Interviewer: At the middle of this site sits a phenylalanine, a broad greasy ring on a helix, with a second phenylalanine right beside it. What protein is it on, and what meets it?

Designer: The target is a DUF2249 domain-containing protein from Mesorhizobium, and the stretch shown may be only one domain of it. The binder is a 63-residue miniprotein that lays two helices on the target. Everything here, structures and binding outcomes alike, is predicted from computer models of the complex, not measured.

Interviewer: Here are the two sequences to start from.
Target: MMVYDVRRLASANKDSAILSMFDGLHTGEAVQVVCDFDPSRLERKFRAFFAEGYEWTCLRSGPPDWHIEIGKISTLPECGCK
Starting binder: HISPATFRRLEAQFERRLRELRRQLRAAAGAPEARRRSILDQIDALEESMSETLAVYVAQQNQ

In silico complex, binder last:
């Protein structure tokens, strides 16, 4: 599993970098993100953008560092809508 | 760094989600305040996130 450490990025870029990484994931892939801020606000953004198309697991709770696993899951409908 | 392709996909996702949330809000006209507030909070988070993403993308054009 890939590790994406955003601690050295400029603060203004941290959220967008994580969103861009997530966009590049294939369904079923996950990345461990290492950050130096409380990521709960970021999860609100994930829920708003992606609804139920992601998984979020806290691996280590800070401070000083948080480790979270963000996975991309399928949102394909199971009815005849596809 | 946000690629142009990634930005386009995020923008498309933003538009789809905003339309869906606005539809839900209209359908919730007679619903309890907690339901309507939840939908409004999601719209706020979505707009905030897209605004931040745009700011980053525009800043990249100046480098």
């Amino acid at each position: 599993m890939m590790v994406y450490d955003v601690r050295r990025l400029a603060s203004a870029n941290k959220d967008s970098a994580i969103l861009s990484m997530f966009d590049g994931l294939h369904t079923g892939e996950a990345v461990q993100v290492v950050c130096d801020f409380d990521p709960s606000r970021l999860e609100r953004k994930f829920r708003a953008f992606f609804a139920e198309g992601y998984e979020w697991t806290c691996l280590r709770s800070g401070p000083p560092d948080w480790h979270i696993e963000i996975g991309k899951i399928s949102t394909l409908p199971e009815c005849g809508c596809k | 760094h946000i690629s142009p392709a990634t930005f386009r996909r995020l923008e498309a996702q933003f538009e789809r989600r905003l339309r869906e949330l606005r539809r839900q809000l209209r359908a919730a006209a007679g619903a309890p305040e907690a339901r309507r507030r939840s939908i409004l909070d999601q719209i706020d988070a979505l707009e905030e996130s897209m605004s931040e993403t745009l700011a980053v993308y525009v800043a990249q054009q100046n480098q």

Designer: The central ring is target F49, and its neighbor is target F50. In the starting model, binder Q13, R17, L46, S49 and M50 all lie against F49. Around it the target is charged: D23 meets binder R9 in a salt bridge, and K45 meets binder E52 in another. Target S16, S20 and D15 line the far side.

Interviewer: The first step is F14Y, on the binder's first helix. What does F14 do beforehand?

Designer: It only grazes target F49. The predicted effect is neutral, so the starting design remains the best design so far. Y14 grazes F49 just as lightly. The added hydroxyl probably matters little at a spot with so little contact.

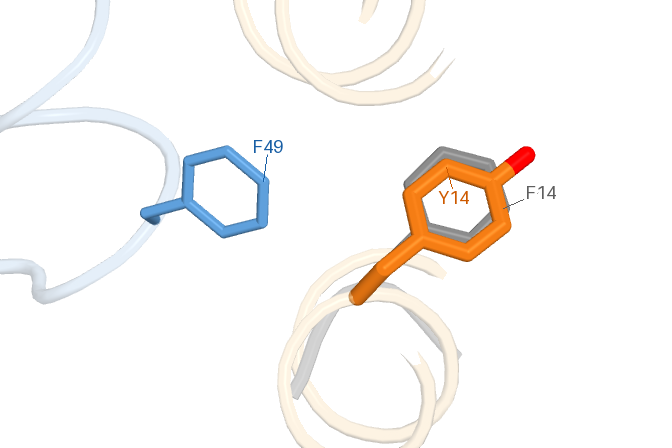
F14Y on the binder, with the old side chain in gray, the new one in orange and target F49 in blue. These views use one predicted model apiece and draw its polar contacts as dashes; a bond that most other predictions lack is treated as absent in the text.

Interviewer: Next is T53I, on the second helix.

Designer: T53 has just a light touch on target L19. Replacing it is predicted to strengthen binding, and T53I is carried forward. I53 now rests firmly against both L19 and F49, and binder F14 also settles on F49. A likely reason is that isoleucine offers more nonpolar surface than threonine to two nonpolar neighbors.

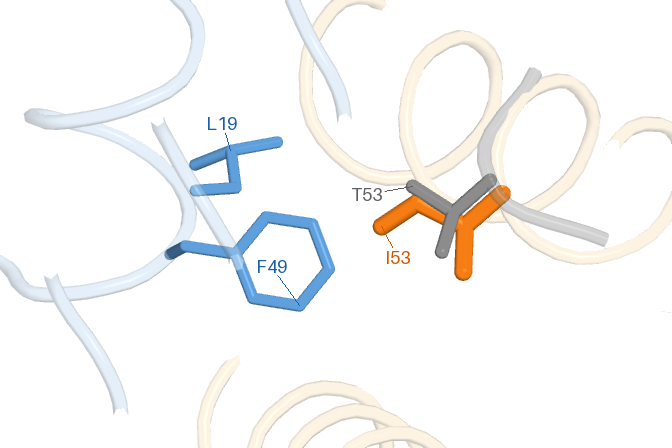
T53I on the binder, beside target L19 and F49.

Interviewer: Then Q13V, facing the phenylalanine pair.

Designer: Q13 lies across both F49 and F50, and its side chain hydrogen-bonds to the backbone of F49. For the valine, the predicted effect is negative, and Q13 stays. V13 keeps F49 but loses F50 and the hydrogen bond, while binder E48 picks up a salt bridge with target R44. Valine is probably too short to cover both rings.

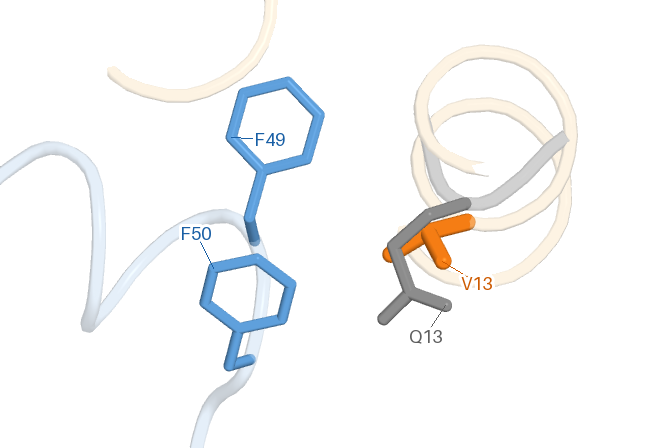
Q13V on the binder, beside target F49 and F50.

Interviewer: The following step returns to position 14, with F14I.

Designer: In the best design so far, F14 rests against target F49. The isoleucine is predicted to weaken binding, so it is dropped. I14 still sits on F49, but binder T6 and R9 lose their contacts with target D23, even as L10 gains some there. The contacts don't settle which of these changes matters.

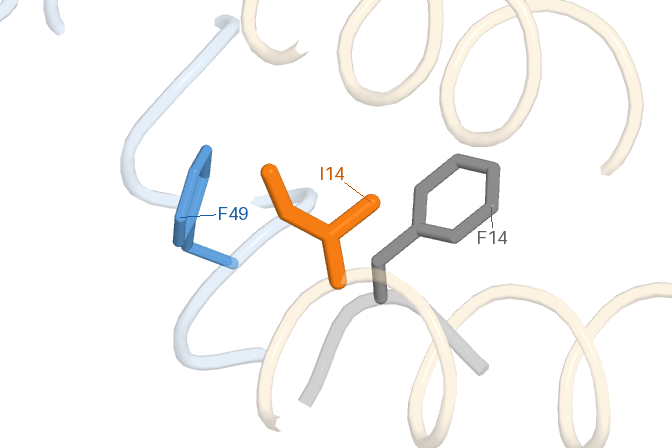
F14I on the binder, beside target F49.

Interviewer: Now three substitutions at once: L10F+S49K+E52H. What do the old residues touch?

Designer: L10 lies on target F49. S49 touches target K45 and F49. E52 forms a salt bridge with K45, though it also sits near the like-charged target D15. Together the three have a strongly negative predicted effect and are discarded. The model offers no trustworthy placement for the new side chains. S49K does put a positive charge near K45, and E52H gives up a negative one, which may hurt, but nothing here separates the three.

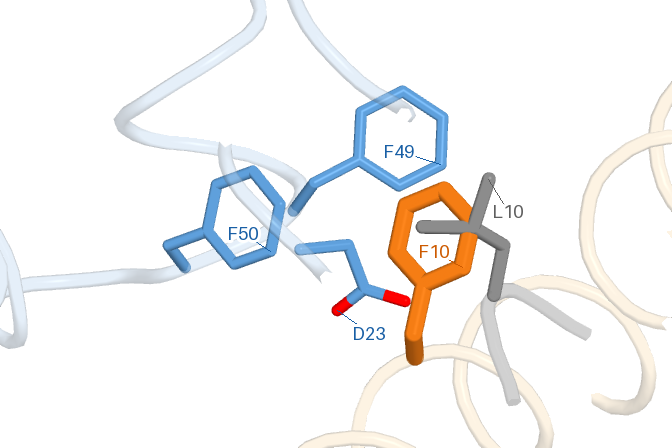
L10F on the binder, one of the three substitutions, beside target D23, F49 and F50.

Interviewer: Position 13 comes up again, this time as Q13H.

Designer: The glutamine still spans F49 and F50 and holds its hydrogen bond to the F49 backbone. Histidine is predicted to weaken binding by a wide margin, and Q13 is kept. H13 touches F50 only, and F14 comes away from F49 too. As with valine, the new side chain reaches just one of the two rings, which may be the problem.

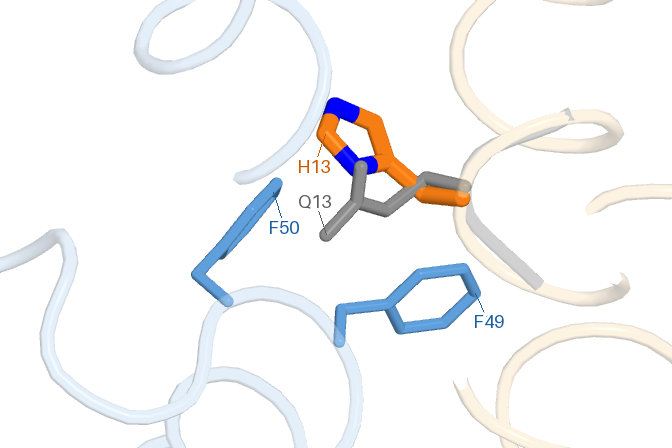
Q13H on the binder, beside target F49 and F50.

Interviewer: What about A45K, on the second helix?

Designer: A45 lightly touches target R44 and A48. The prediction shows no real difference, so the best design so far keeps its alanine. The new lysine lies along target R44 and K45, both positively charged. Binder E48 gains a salt bridge with target K45, while T6 loses a hydrogen bond to D23. Perhaps the repulsion and the gains roughly cancel.

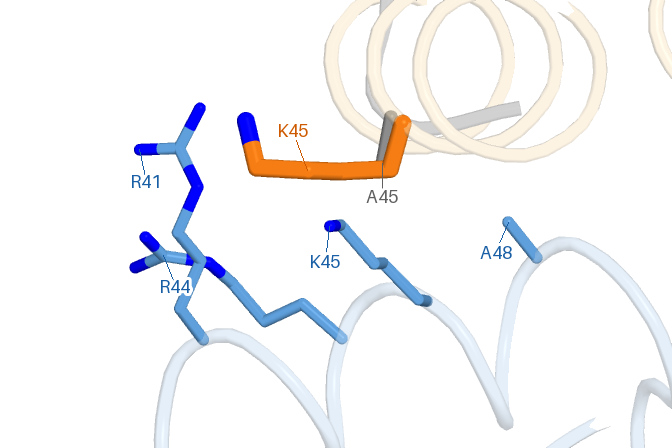
A45K on the binder, beside target R41, R44, K45 and A48.

Interviewer: The next step combines E11R+Q13R+F14Y.

Designer: E11 has no steady contact with the target, Q13 spans F49 and F50 with its backbone hydrogen bond, and F14 rests on F49. The trio is predicted to strengthen binding and becomes the best design so far. R13 still covers both rings, though without the hydrogen bond; Y14 stays on F49; R11 touches nothing steadily. Arginine's length probably lets it keep both phenylalanines, but the gain belongs to the three together. F14Y alone was neutral in an earlier background.

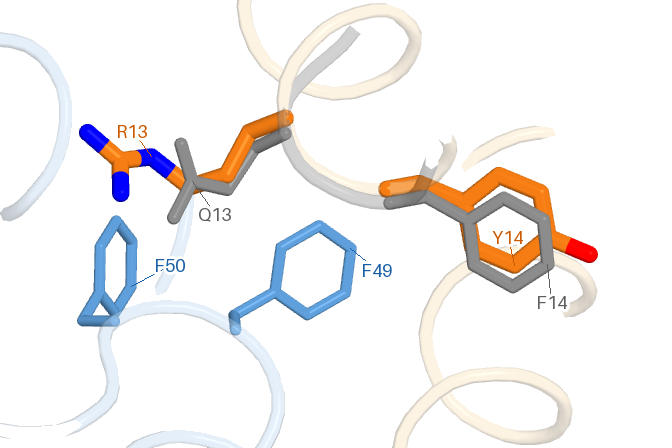
Q13R and F14Y on the binder, beside target F49 and F50.

Interviewer: With those in place, L10R is next.

Designer: L10 sits between target D23 and F49. Putting arginine there has a strongly negative predicted effect, and the leucine stays. No reliable pose emerges, so there are no new contacts to read. One inference is that a charged group fits poorly where leucine gives a nonpolar surface to F49, even with the acidic D23 nearby.

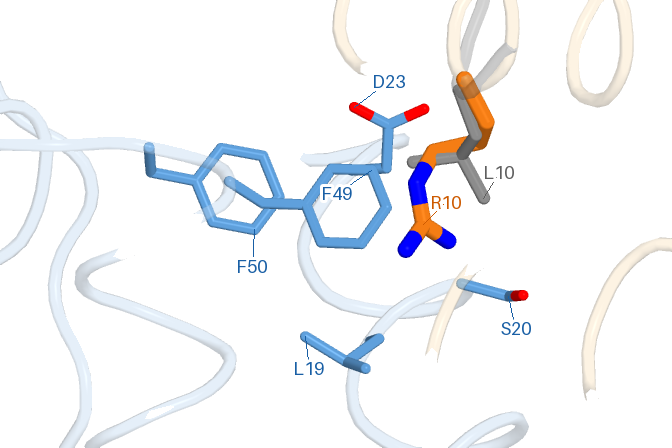
L10R on the binder, beside target L19, S20, D23, F49 and F50.

Interviewer: Further along the first helix comes R17N.

Designer: R17's side chain hydrogen-bonds to the backbone of target A48 and lies over F49 and A51. Asparagine is predicted to weaken binding severely, so R17 remains. N17 still hydrogen-bonds to the backbone, at A48 and F49, but no longer covers F49 or A51. The shorter side chain probably gives up too much surface.

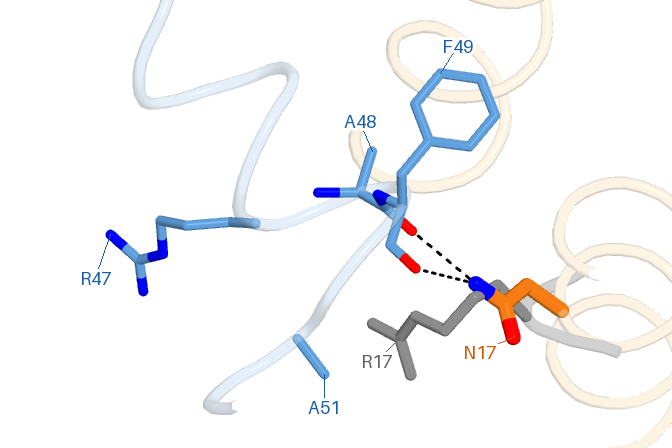
R17N on the binder, beside target R47, A48, F49 and A51.

Interviewer: And E48D, which keeps the charge but shortens the side chain?

Designer: E48 lies against target K45. The predicted effect is negative, and the glutamate is retained. D48 has no steady contact with the target, and binder Q42 also lets go of target R47. Aspartate is one carbon shorter, so it likely falls short of the lysine.

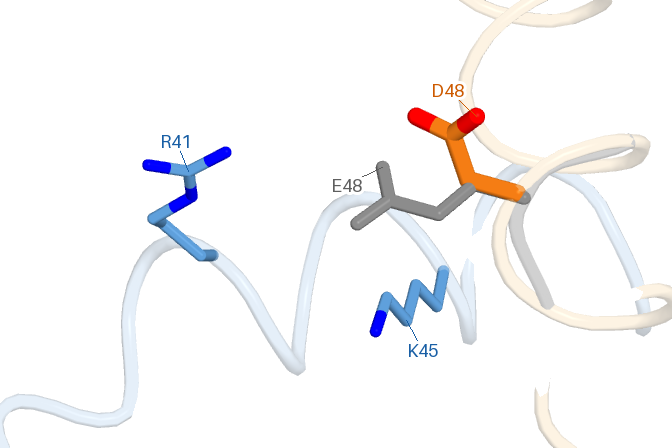
E48D on the binder, beside target R41 and K45.

Interviewer: R17K keeps the positive charge at position 17. How does that look?

Designer: The arginine has the same role as before: a hydrogen bond to the A48 backbone and cover over F49 and A51. Lysine is predicted to weaken binding by a large margin, and it isn't adopted. The model can't place K17 with confidence. Charge alone seems not to be enough; arginine's larger end group, with more ways to hydrogen-bond, may be what counts.

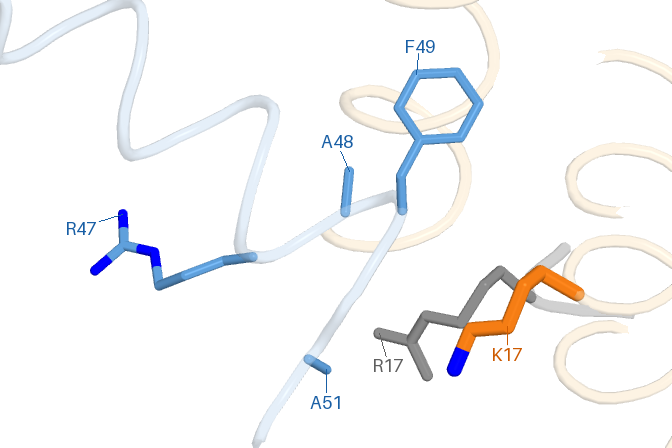
R17K on the binder, beside target R47, A48, F49 and A51.

Interviewer: Another triple: L10V+L46E+I53V.

Designer: L10 touches D23 and F49, L46 lies on A48 and F49, and I53 rests on F49, all on the target. The combined predicted effect is strongly negative, leaving the best design so far unchanged. None of the new side chains has a dependable position. L46E places a charge where a nonpolar side chain met F49, a plausible cause, but the two trims to valine can't be ruled out.

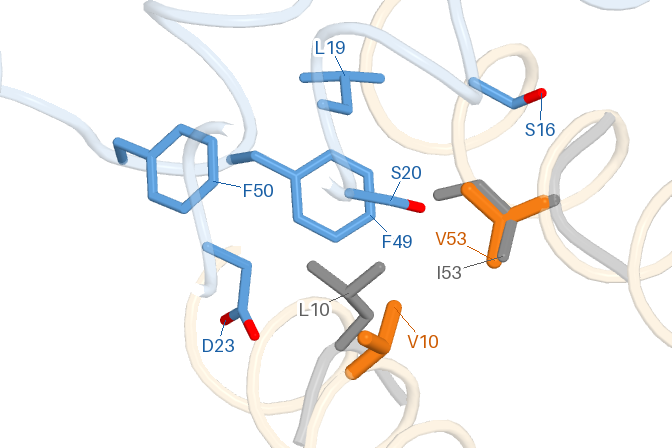
L10V and I53V on the binder, laid onto the earlier design's pose, beside target S16, L19, S20, D23, F49 and F50.

Interviewer: Position 14 now holds tyrosine. What does Y14R do?

Designer: Y14 rests against target F49. The swap is predicted to leave binding about where it was, so the tyrosine stays. R14 merely brushes F49, while binder R9 gains contact with D23. The position is probably near enough to the edge to accept a polar, charged side chain.

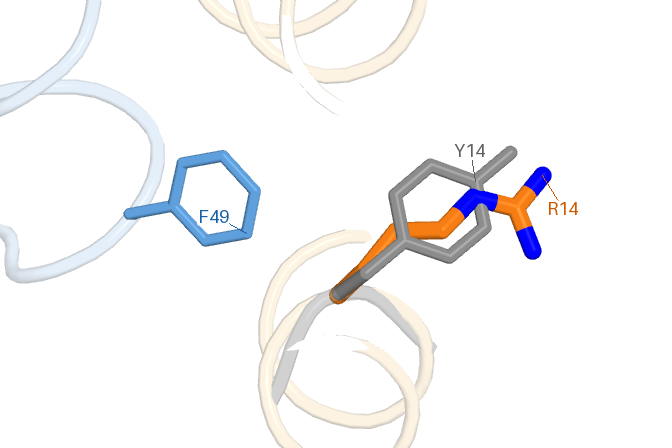
Y14R on the binder, beside target F49.

Interviewer: Then R9E, which reverses a charge.

Designer: R9 holds a salt bridge with target D23. Glutamate is predicted to weaken binding drastically, and R9 is kept. There is no credible pose to inspect. The likely reason is simple: the attraction to D23 is replaced by repulsion between two negative charges.

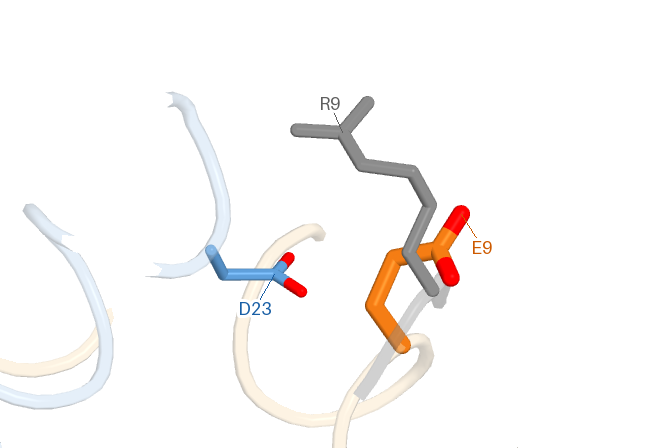
R9E on the binder, beside target D23.

Interviewer: The next step is S49W, a very large side chain for a small one.

Designer: Binder S49 touches target K45 and F49. The predicted effect is close to nil, so serine stays in the best design so far. W49 spreads over L19, L42, K45, F46 and F49, and the backbone of binder H1 gains a hydrogen bond to S20. Against that, Q42 loses R47 and A45 loses R44. Those losses may offset the extra aromatic contact.

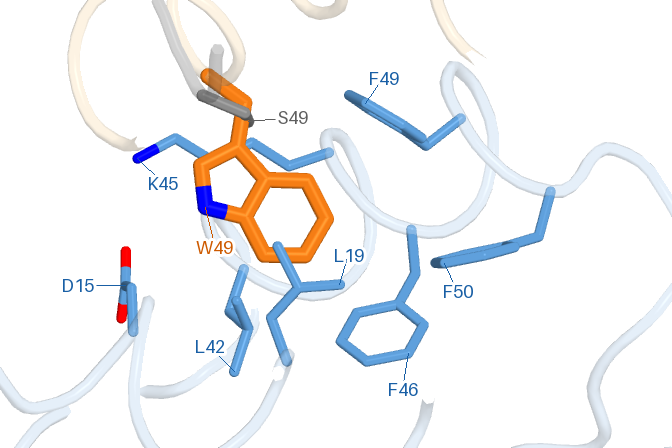
S49W on the binder, beside target D15, L19, L42, K45, F46, F49 and F50.

Interviewer: And at the same position, S49G?

Designer: The serine starts with the same contacts, K45 and F49. Removing its side chain is predicted to strengthen binding, and S49G is carried forward. G49 only skims those two residues. Elsewhere, R13 gains a side-chain hydrogen bond to the F49 backbone, and R9 gains contact with D23, though L10 and Y14 both come off F49. The new hydrogen bond may help, but the contacts don't fully explain the gain.

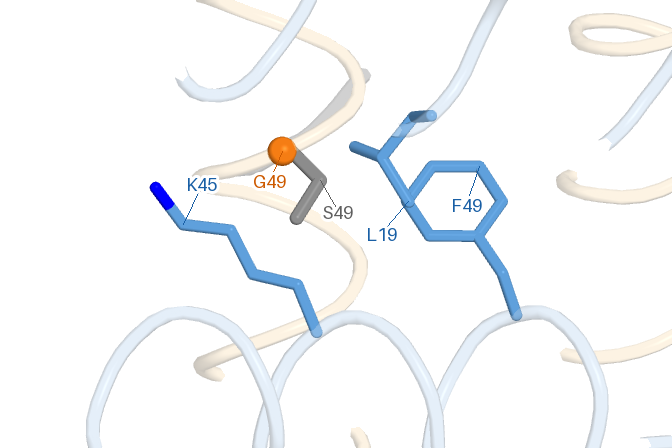
S49G on the binder, beside target L19, K45 and F49.

Interviewer: Three together again: L10Y+R17K+E52M.

Designer: L10 now touches only target D23. R17 keeps its hydrogen bond to the A48 backbone and its cover over F49 and A51, and binder E52 pairs with target K45 while sitting near D15. The set is predicted to weaken binding greatly and is rejected. Y10 actually gains ground, on L19, D23, F49 and F50, and M52 rests on D15 and S16. K17, however, pairs with the target's own E52 instead of covering F49. R17K also did badly alone, so it may account for much of the loss, though the other two aren't cleared.

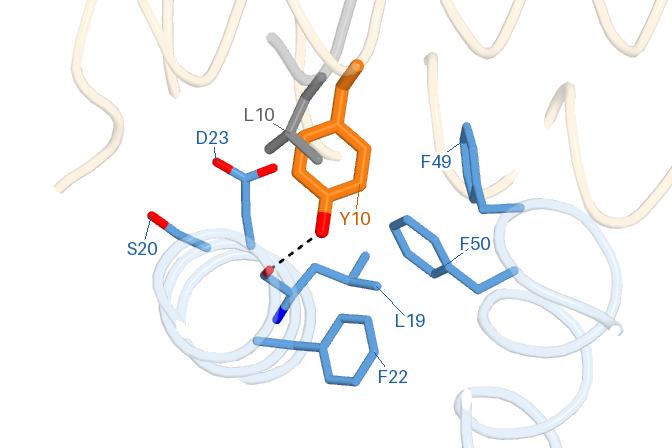
L10Y on the binder, one of the three substitutions, beside target L19, S20, F22, D23, F49 and F50.

Interviewer: What about I2A, in the loop before the first helix?

Designer: I2 makes only faint contact with target S16 and S20. The predicted outcome is essentially unchanged, and the isoleucine stays. A2 still brushes S20, L10 gains S20, and R9 loses some contact with D23. So little touches the target here that trimming the side chain probably costs little.

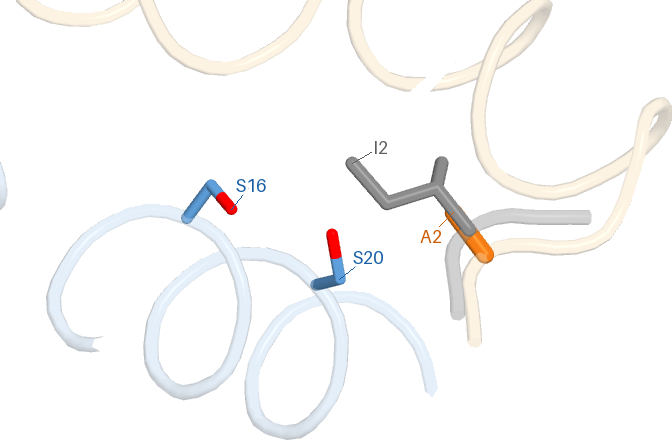
I2A on the binder, beside target S16 and S20.

Interviewer: Which design stands at the end?

Designer: The one carrying T53I+E11R+Q13R+F14Y+S49G, predicted to bind far more strongly than the starting design.
Final binder: HISPATFRRLRARYERRLRELRRQLRAAAGAPEARRRSILDQIDALEEGMSEILAVYVAQQNQ

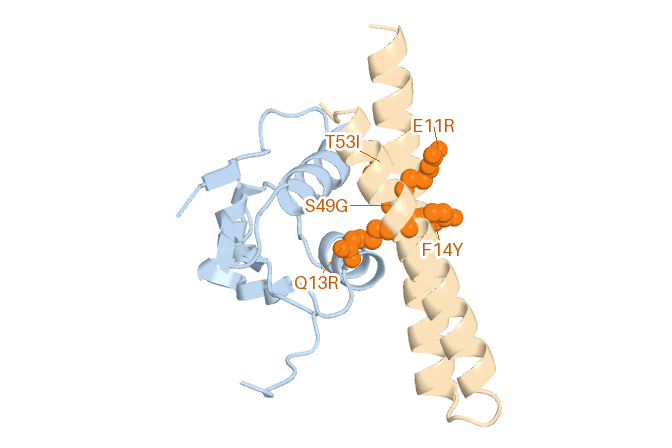
The whole final complex, with the target in pale blue, the binder in pale orange and the side chains that differ from the start as orange spheres.

Interviewer: So what does this target want from a binder?

Designer: The predictions favor covering F49 and F50 and matching the charges around them. Position 13 needs a side chain long enough to reach both rings: glutamine and arginine do, whereas valine and histidine each reach one and fare worse. Position 17 wants arginine specifically, since asparagine and lysine both fail. Position 9 wants a positive charge facing D23, and a negative one there is to be avoided.

Interviewer: And the second helix?

Designer: A nonpolar side chain at 53 is favored, touching F49 and the target surface beside it. Position 48 favors glutamate over the shorter aspartate, for reach to K45. L46 and M50 add nonpolar cover on F49, and E52 pairs with K45, but 46 and 52 change only in combinations and M50 is never varied, so their importance is less certain.

Interviewer: Where is there freedom, and where is there doubt?

Designer: Positions 2 and 45 tolerate the one change each receives. Position 14 accepts tyrosine or arginine, but isoleucine does worse. Position 49 favors glycine and tolerates tryptophan; lysine appears there only within a failing triple. At position 10, leucine is the safe choice: arginine fails alone, while phenylalanine, valine and tyrosine fail only alongside other substitutions. And E11R shares its credit with Q13R and F14Y, so its own value stays unknown.